Designing a helical minibinder against a CREG-like beta-barrel domain

A binder that covers a partly greasy, partly polar surface must solve two chemical problems at once. It has to shield the nonpolar groups from water without crowding them, and it has to compensate the polar groups for the water they lose. The site considered here, on a CREG-like beta-barrel domain-containing protein from Silvimonas, poses both problems, since its leucines and phenylalanines lie among glutamines, acidic side chains and exposed backbone.

Target sequence: MPIHYAAQWVHPAQALARRCREGVLATQSVQWPGVPYASYLPYVCDETGCPLFVISALAEHTQNLQANAQCSFVVFDSSDATTERVTLVGTAAPVTPSPLLAARLARYQPQTAQFLALGDFSIWRLKVTALRYIAGFGRMGYSDATQWQETPCLSLEQEALWLDQIKTSGDQRLIGIDFDGVDVYRNGKLIRYGFQARPLDTDALYATVTKQLDTQ

Starting binder, 90 residues: SDRDERNRRQREKFIEPLFEQYKDGYARRARERRRGLDNAEERFARAFRRFVRRNNRELDRRAGDDNEEFYRLFTRLLKRFLREFLRRFR

Predicted structure:
Amino acid sequence: MPIHYAAQWVHPAQALARRCREGVLATQSVQWPGVPYASYLPYVCDETGCPLFVISALAEHTQNLQANAQCSFVVFDSSDATTERVTLVGTAAPVTPSPLLAARLARYQPQTAQFLALGDFSIWRLKVTALRYIAGFGRMGYSDATQWQETPCLSLEQEALWLDQIKTSGDQRLIGIDFDGVDVYRNGKLIRYGFQARPLDTDALYATVTKQLDTQ
Amino acid sequence: SDRDERNRRQREKFIEPLFEQYKDGYARRARERRRGLDNAEERFARAFRRFVRRNNRELDRRAGDDNEEFYRLFTRLLKRFLREFLRRFR
Repeated sequence: MPIHYAAQWVHPAQALARRCREGVLATQSVQWPGVPYASYLPYVCDETGCPLFVISALAEHTQNLQANAQCSFVVFDSSDATTERVTLVGTAAPVTPSPLLAARLARYQPQTAQFLALGDFSIWRLKVTALRYIAGFGRMGYSDATQWQETPCLSLEQEALWLDQIKTSGDQRLIGIDFDGVDVYRNGKLIRYGFQARPLDTDALYATVTKQLDTQ
Repeated sequence: SDRDERNRRQREKFIEPLFEQYKDGYARRARERRRGLDNAEERFARAFRRFVRRNNRELDRRAGDDNEEFYRLFTRLLKRFLREFLRRFR
């Protein structure tokens, strides 16, 4: 029986991926042929919601990806009582990030420049081709690459402009904006404020972000 | 102090991923250099822990509250440590 792909799962899948900070990458082992290899990895979503990894050429998962780019990446919110999770399926490949993408990555993971300066680290992107979303009781399904690609995204240029112009109260520093939420740095911590509903367009997103950051 | 504890946590968050990313690769390279080596991962972990223990007090002293200076100094020493680790298995 073929898998039924439905667009409805893309939104909760992207929202979960955007609020988590690490997950488990499954690669095909070169060391043990035929055996899947699992790696615990931190990540940052790019503007389209696809994971970016800063990984060493010497790491086992990187060796595996160089031999076979096919992989999956599972994320879950360990603080979430609903046991919500998503498996992102696709291929991973190295990327040369634009300056704005590199800046976005560095805002979330400030150590990136020091890791890259070691000479054997590079940035890899998981191109999502399918997903399986599960949120416990009766809420589960599959979405495909077309459904993923058709969701709105905030361009890196627009994000950068908004990070510059939107004022935050107190000691908060705005780190990132996407259609599912905002991330701020406060008291030594990265904090995610998720939206209850995804804004319909960029104007609605701006209004939602400014309302979220106005604590009066 | 809260600042000292926050710096310690941040420095650990910098060091731990480097260990995780390097442990398997350097264990593999050690096994390639010395056949029959069956404890390469533990050897790397032990050597890495000793490297951190020997150097972090001095790096903390030199960097003070400047975490970016700590990371830069640590990275430089780390490159040397990684080269010397493999030399043990010629």

All structures and binding outcomes below come from computation, and none has been measured.

The starting binder engages the target through two helices. On helix 1, F14, P17, L18 and Y22 cover a patch formed by target F115, L118 and F121, while binder Q21 through R29 run alongside target V54 to E60. On helix 3, binder Y71, T75, L78 and K79 face the target helix that bears Q114 and L118. Each mutant is made from the best design so far, called the running best, and is compared with it.

Mutant 1. Judged against the running best, here the starting binder, R29K is predicted to confer improved binding. Both arginine and lysine at this helix 1 position rest against target L58, in a loop. Each has a run of methylene groups that can lie along a leucine while the positive charge stays in water. Because the partner and the charge are unchanged, the contacts do not explain the gain. R29K is carried forward.

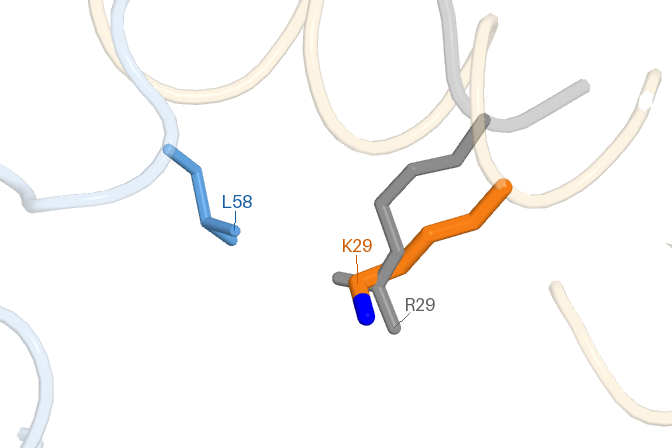
R29K beside target L58, with the old side chain in gray, the new one in orange and the target's residues in blue. Here and below, any dashes link polar atoms that lie close in one sampled model; the text goes by what most predictions agree on, which may be fewer bonds.

Mutant 2. R28Q probably gives a looser complex than the running best, according to the prediction. Binder R28, on helix 1, donates a hydrogen bond to the backbone of target L58, whereas glutamine finds no lasting partner. Glutamine can also donate hydrogen bonds, but it is shorter and uncharged, so it may simply fail to reach the loop. Arginine is retained.

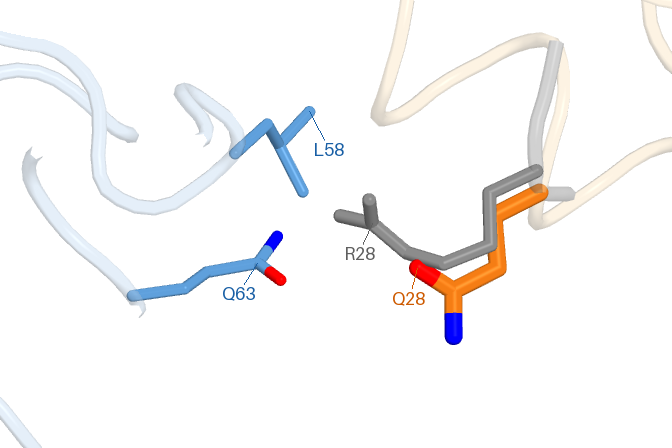
R28Q, shown with target L58 and Q63.

Mutant 3. The T75F variant is modelled as a far worse binder than the running best. Binder T75, on helix 3, sits against target L118; with phenylalanine in its place, no reliable arrangement of the complex emerges. An aromatic ring is a reasonable chemical partner for leucine, so size is the likelier fault: a space that suits threonine may be too small for a ring. The mutation is dropped.

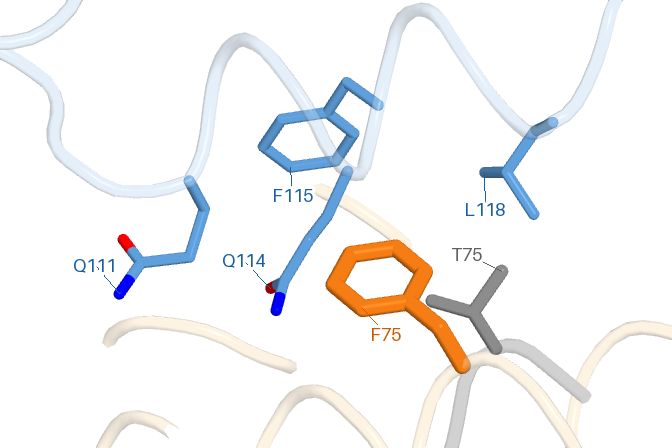
T75F, shown with target Q111, Q114, F115 and L118.

Mutant 4. The R28Y variant is expected to bind less avidly than the running best. Tyrosine gives up the hydrogen bond to the backbone of target L58 and lies instead against target V30, Q31, E60 and Q63. Other contacts shift too. Binder R31 gains a hydrogen bond to target Q31, binder Q10 loses one to target Y185, and binder L18 replaces Y22 against target L118. Touching more residues does not guarantee a better interface, and the new contacts apparently fail to make up for what arginine supplies. R28 stays.

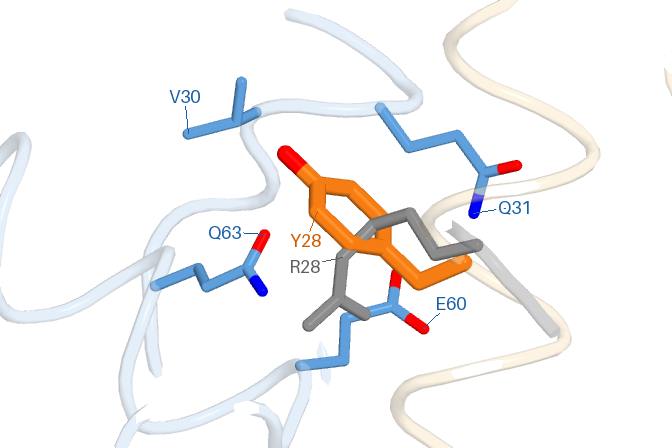
R28Y with target V30, Q31, E60 and Q63, the old binder being superimposed on the new pose.

Mutant 5. Q10N is predicted to leave complex formation essentially unaffected. Binder Q10, early in helix 1, forms a hydrogen bond with target Y185. Asparagine carries the same amide on a chain one methylene shorter and makes no persistent contact. The bond therefore seems to be worth little, as is common where water can readily replace a partner. With nothing gained, the running best keeps Q10.

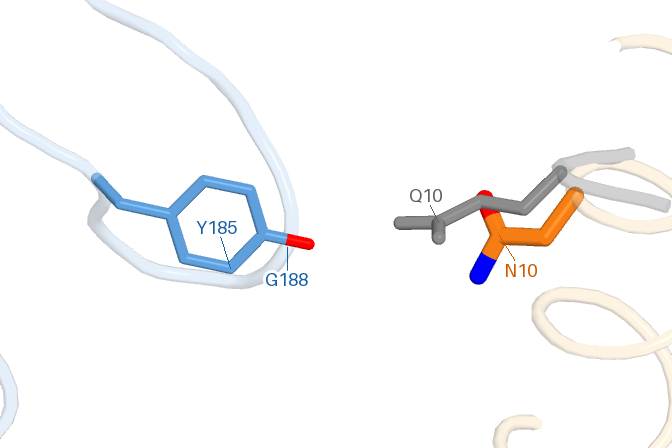
Q10N, shown with target Y185 and G188.

Mutant 6. Y71R strengthens predicted binding to the target. Tyrosine at this helix 3 position touches only target Q114. Arginine extends along target P110, Q111 and Q114, and also forms a hydrogen bond with Q114. A long, flexible side chain with a hydrogen-bonding tip plausibly suits this glutamine-rich helix face better than a rigid ring does. Y71R joins R29K in the running best.

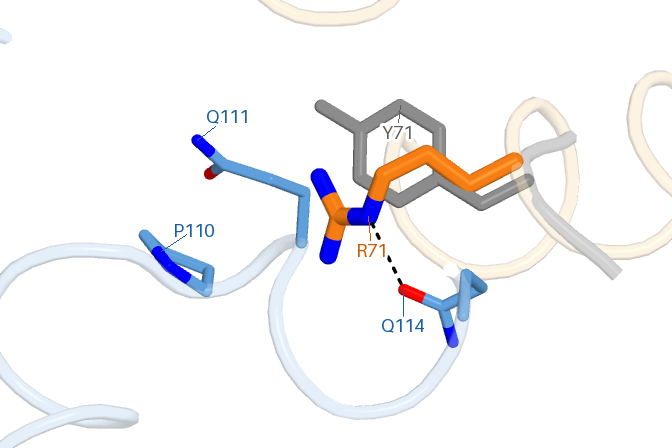
Y71R, shown with target P110, Q111 and Q114.

Mutant 7. Judged against the running best, L78K confers greatly diminished binding in the prediction. Binder L78, on helix 3, makes a leucine-to-leucine contact with target L118. The lysine variant cannot be placed on the target with any confidence, so there are no new contacts to inspect. A likely cause is the cost of stripping water from a charged amine in nonpolar surroundings. L78 is retained.

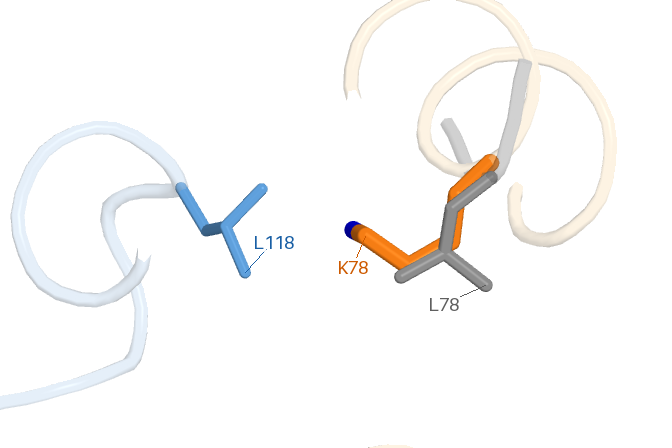
L78K, shown with target L118.

Mutant 8. L78F is computed to give a probably looser complex than the running best. Phenylalanine preserves the contact with target L118, but the interface adjusts elsewhere. Binder E68 gains a hydrogen bond to target Q114, binder Q21 loses its bond to the backbone of target V54, and binder R6 leaves target G188. The penalty is smaller than for lysine, which suggests that nonpolar character is the first requirement here and leucine's size and shape the second. Leucine again stays.

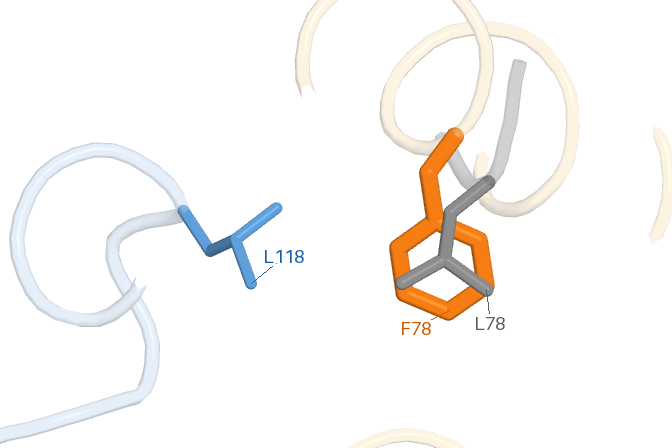
L78F, shown with target L118.

Mutant 9. The R6F variant is modelled as about as good a binder as the running best. Near the start of helix 1, arginine and phenylalanine each lean on target G188, in a loop. Glycine offers only backbone to rest against, and the tolerance of two such different side chains suggests that this contact is peripheral. The mutation is not adopted.

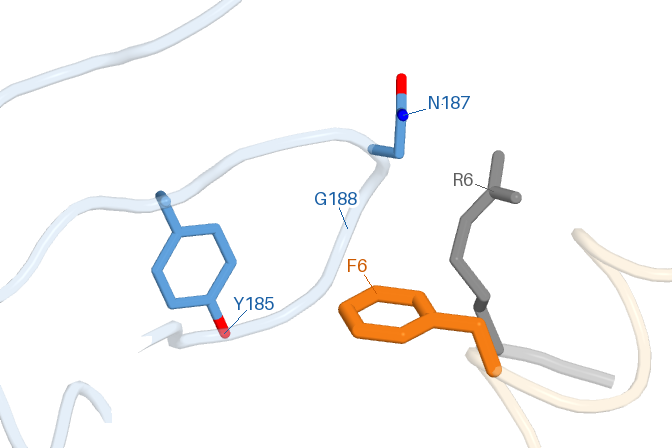
R6F, shown with target Y185, N187 and G188.

Mutant 10. The Q21L variant is expected to bind about as well as the running best. Binder Q21, on helix 1, forms hydrogen bonds with the backbone of target V54 and S56 and touches target I55 and F121. Leucine cannot make those bonds, and instead nestles against target S56, L58, A59 and F121. Among other shifts, binder L18 takes over from Y22 at target L118, and binder P17 loses target F115. Nonpolar contact from a side chain of similar size appears to offset the lost hydrogen bonds. Q21 remains.

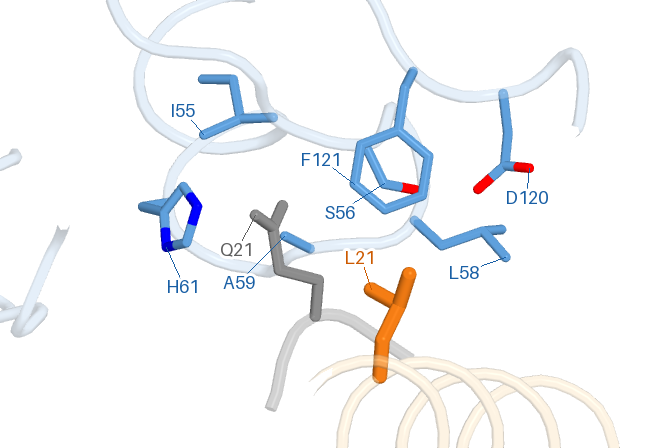
Q21L, shown with target I55, S56, L58, A59, H61, D120 and F121.

Mutant 11. R71L is predicted to disfavor complex formation. Leucine still touches target Q114, but it loses arginine's hydrogen bond to that residue and its reach to target P110 and Q111. On helix 1, binder R6 and Y22 also lose contact with target G188 and L118, respectively, while Y22 gains target S56. Leucine and tyrosine thus share the same limited contact and both fall short of arginine, supporting the inference that length and a polar tip matter here. R71 is kept.

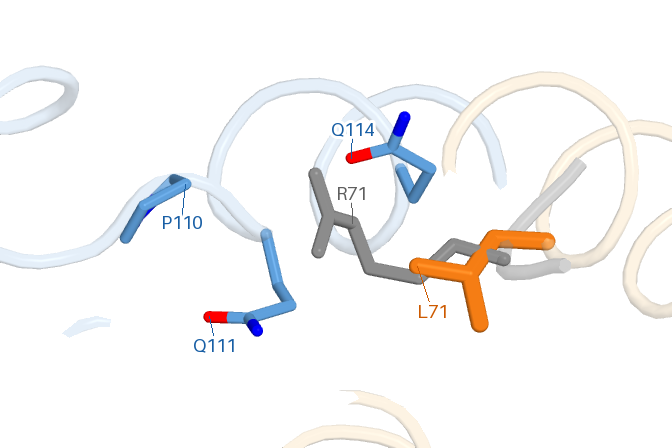
R71L, shown with target P110, Q111 and Q114.

Mutant 12. Q21F sharply weakens predicted binding to the target. Where glutamine fits against target I55 and F121 and bonds to the nearby backbone, phenylalanine yields no trustworthy model of the complex. Loss of the hydrogen bonds alone is an unlikely explanation, because leucine also lacks them and is tolerated. More probably the ring is too large and rigid for the space. The mutation is dropped.

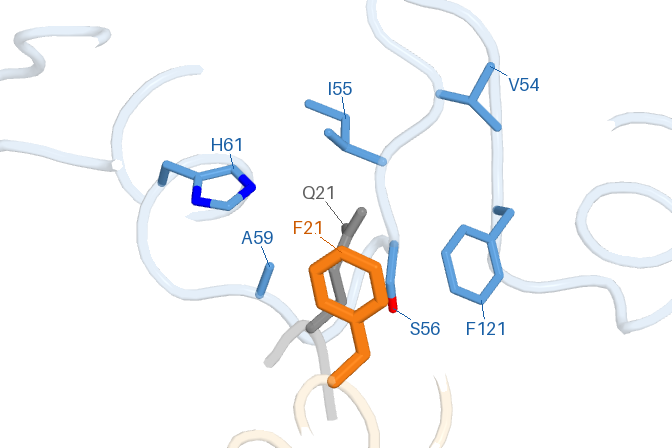
Q21F, shown with target V54, I55, S56, A59, H61 and F121.

Mutant 13. Judged against the running best, R28H is computed to confer diminished binding. In the current model, binder R28 forms a salt bridge with target E60 and hydrogen bonds with target Q63 and the backbone of L58. Histidine holds no consistent contact, and binder R6 slips away from target G188. Histidine is short and mostly neutral at physiological pH. Like glutamine and tyrosine, it lacks the combined reach and positive charge that probably suit arginine to this spot. R28 is retained.

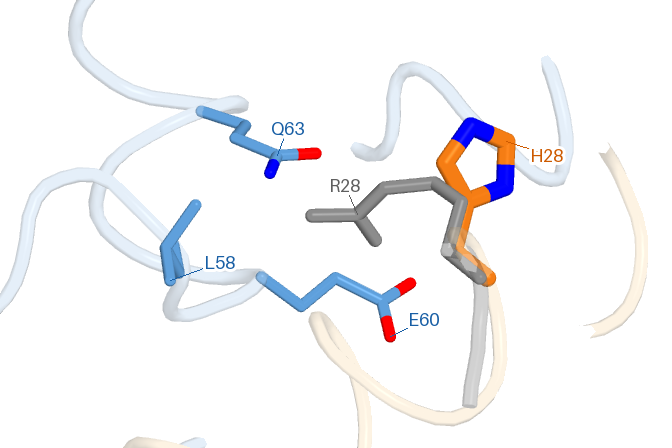
R28H, shown with target L58, E60 and Q63.

Mutant 14. G25M probably gives a much looser complex than the running best, by the computed estimate. Binder G25, on helix 1, only grazes target L58, and methionine makes fuller contact with it. However, binder Q21, one turn away, loses target I55 and its bond to the backbone of V54, shifting toward S56 and A59. Binder R6 also loses target G188. What looks like a gap to fill may be the clearance that lets the helix lie close to the loop. Glycine stays.

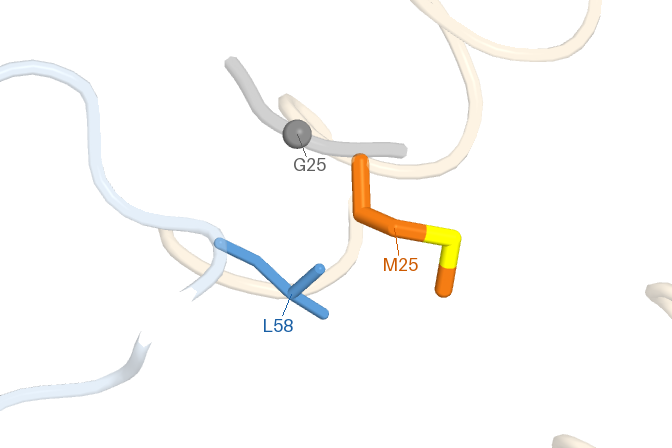
G25M, shown with target L58.

Mutant 15. The D24E variant is modelled as a worse binder than the running best. Binder D24, on helix 1, lies near the negative charge of target E60, and glutamate preserves this unfavorable pairing. Meanwhile binder Q21 trades target I55 and its V54 backbone bond for contact with S56, and binder Y22 loses target L118. The longer acid may aggravate the repulsion or nudge the helix, but the contacts do not distinguish these possibilities. D24 is kept.

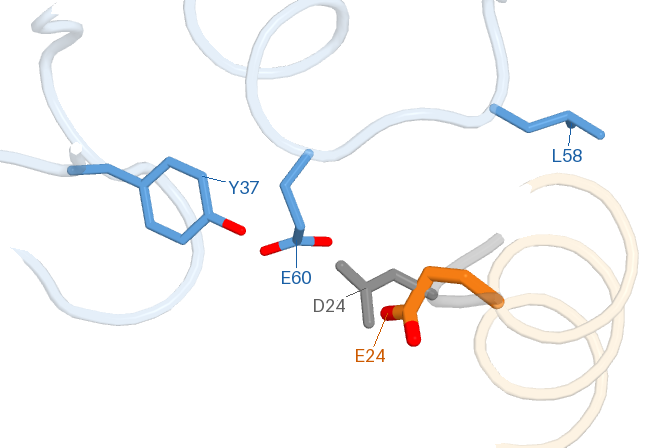
D24E, shown with target Y37, L58 and E60.

Mutant 16. The P17F variant is expected to bind far more avidly than the running best. Proline at this helix 1 position touches only target F115, whereas phenylalanine reaches target P42, F115 and F121. Binder K13 gains a salt bridge with target E22, and binder R6 gains contact with target K189. Binder Q21 loses its bond to the backbone of target V54, but its own backbone now bonds to that of target A59. The ring probably fills a nonpolar hollow that proline leaves open. Replacing proline also restores a backbone NH group, which may steady the helix, and this one mutant cannot separate the two effects. P17F is carried forward.

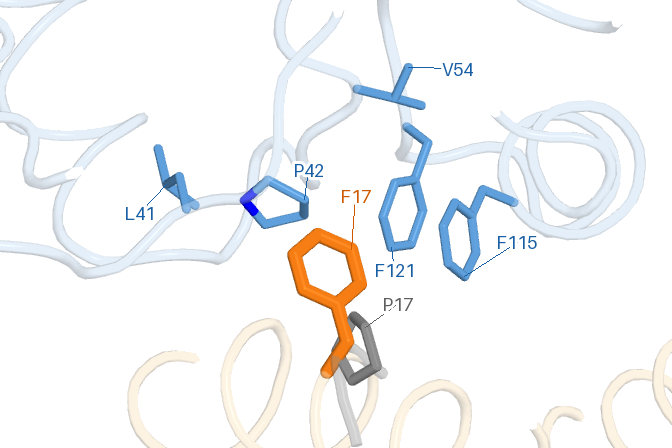
P17F, shown with target L41, P42, V54, F115 and F121.

The best design overall is P17F/R29K/Y71R. It is predicted to bind far better than the starting binder, and its interface is modelled with confidence.

Final binder: SDRDERNRRQREKFIEFLFEQYKDGYARKARERRRGLDNAEERFARAFRRFVRRNNRELDRRAGDDNEEFRRLFTRLLKRFLREFLRRFR

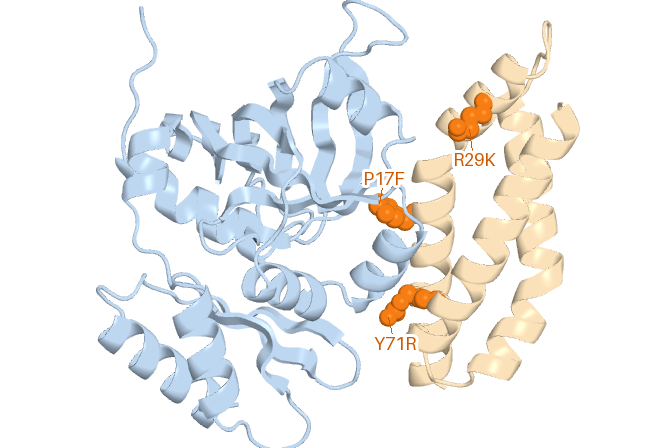
The whole final complex, with the target in pale blue, the binder in pale orange and the side chains that differ from the start as orange spheres.

The predictions favor a binder that covers target P42, F115, L118 and F121 with well-fitted nonpolar side chains. Phenylalanine at binder position 17 gives the large gain, alongside F14, L18 and Y22, which contact the same patch but have not been varied. Facing target L118, the preferred binder residues are a compact threonine at 75 and leucine at 78. Near target S56 and L58, the models favor a medium-sized side chain at binder position 21, either glutamine or leucine, and glycine at 25.

Around this core, the predictions favor long, positively charged side chains on the binder: arginine at 28 for target E60 and the L58 backbone, arginine at 71 for target P110, Q111 and Q114, and lysine at 29 against target L58. Binder positions 6 and 10 appear more forgiving. The changes they disfavor are added bulk at binder positions 21, 25, 75 and 78, a charge at 78, a longer acid at 24 beside target E60, and the exchange of R28 or R71 for a neutral residue.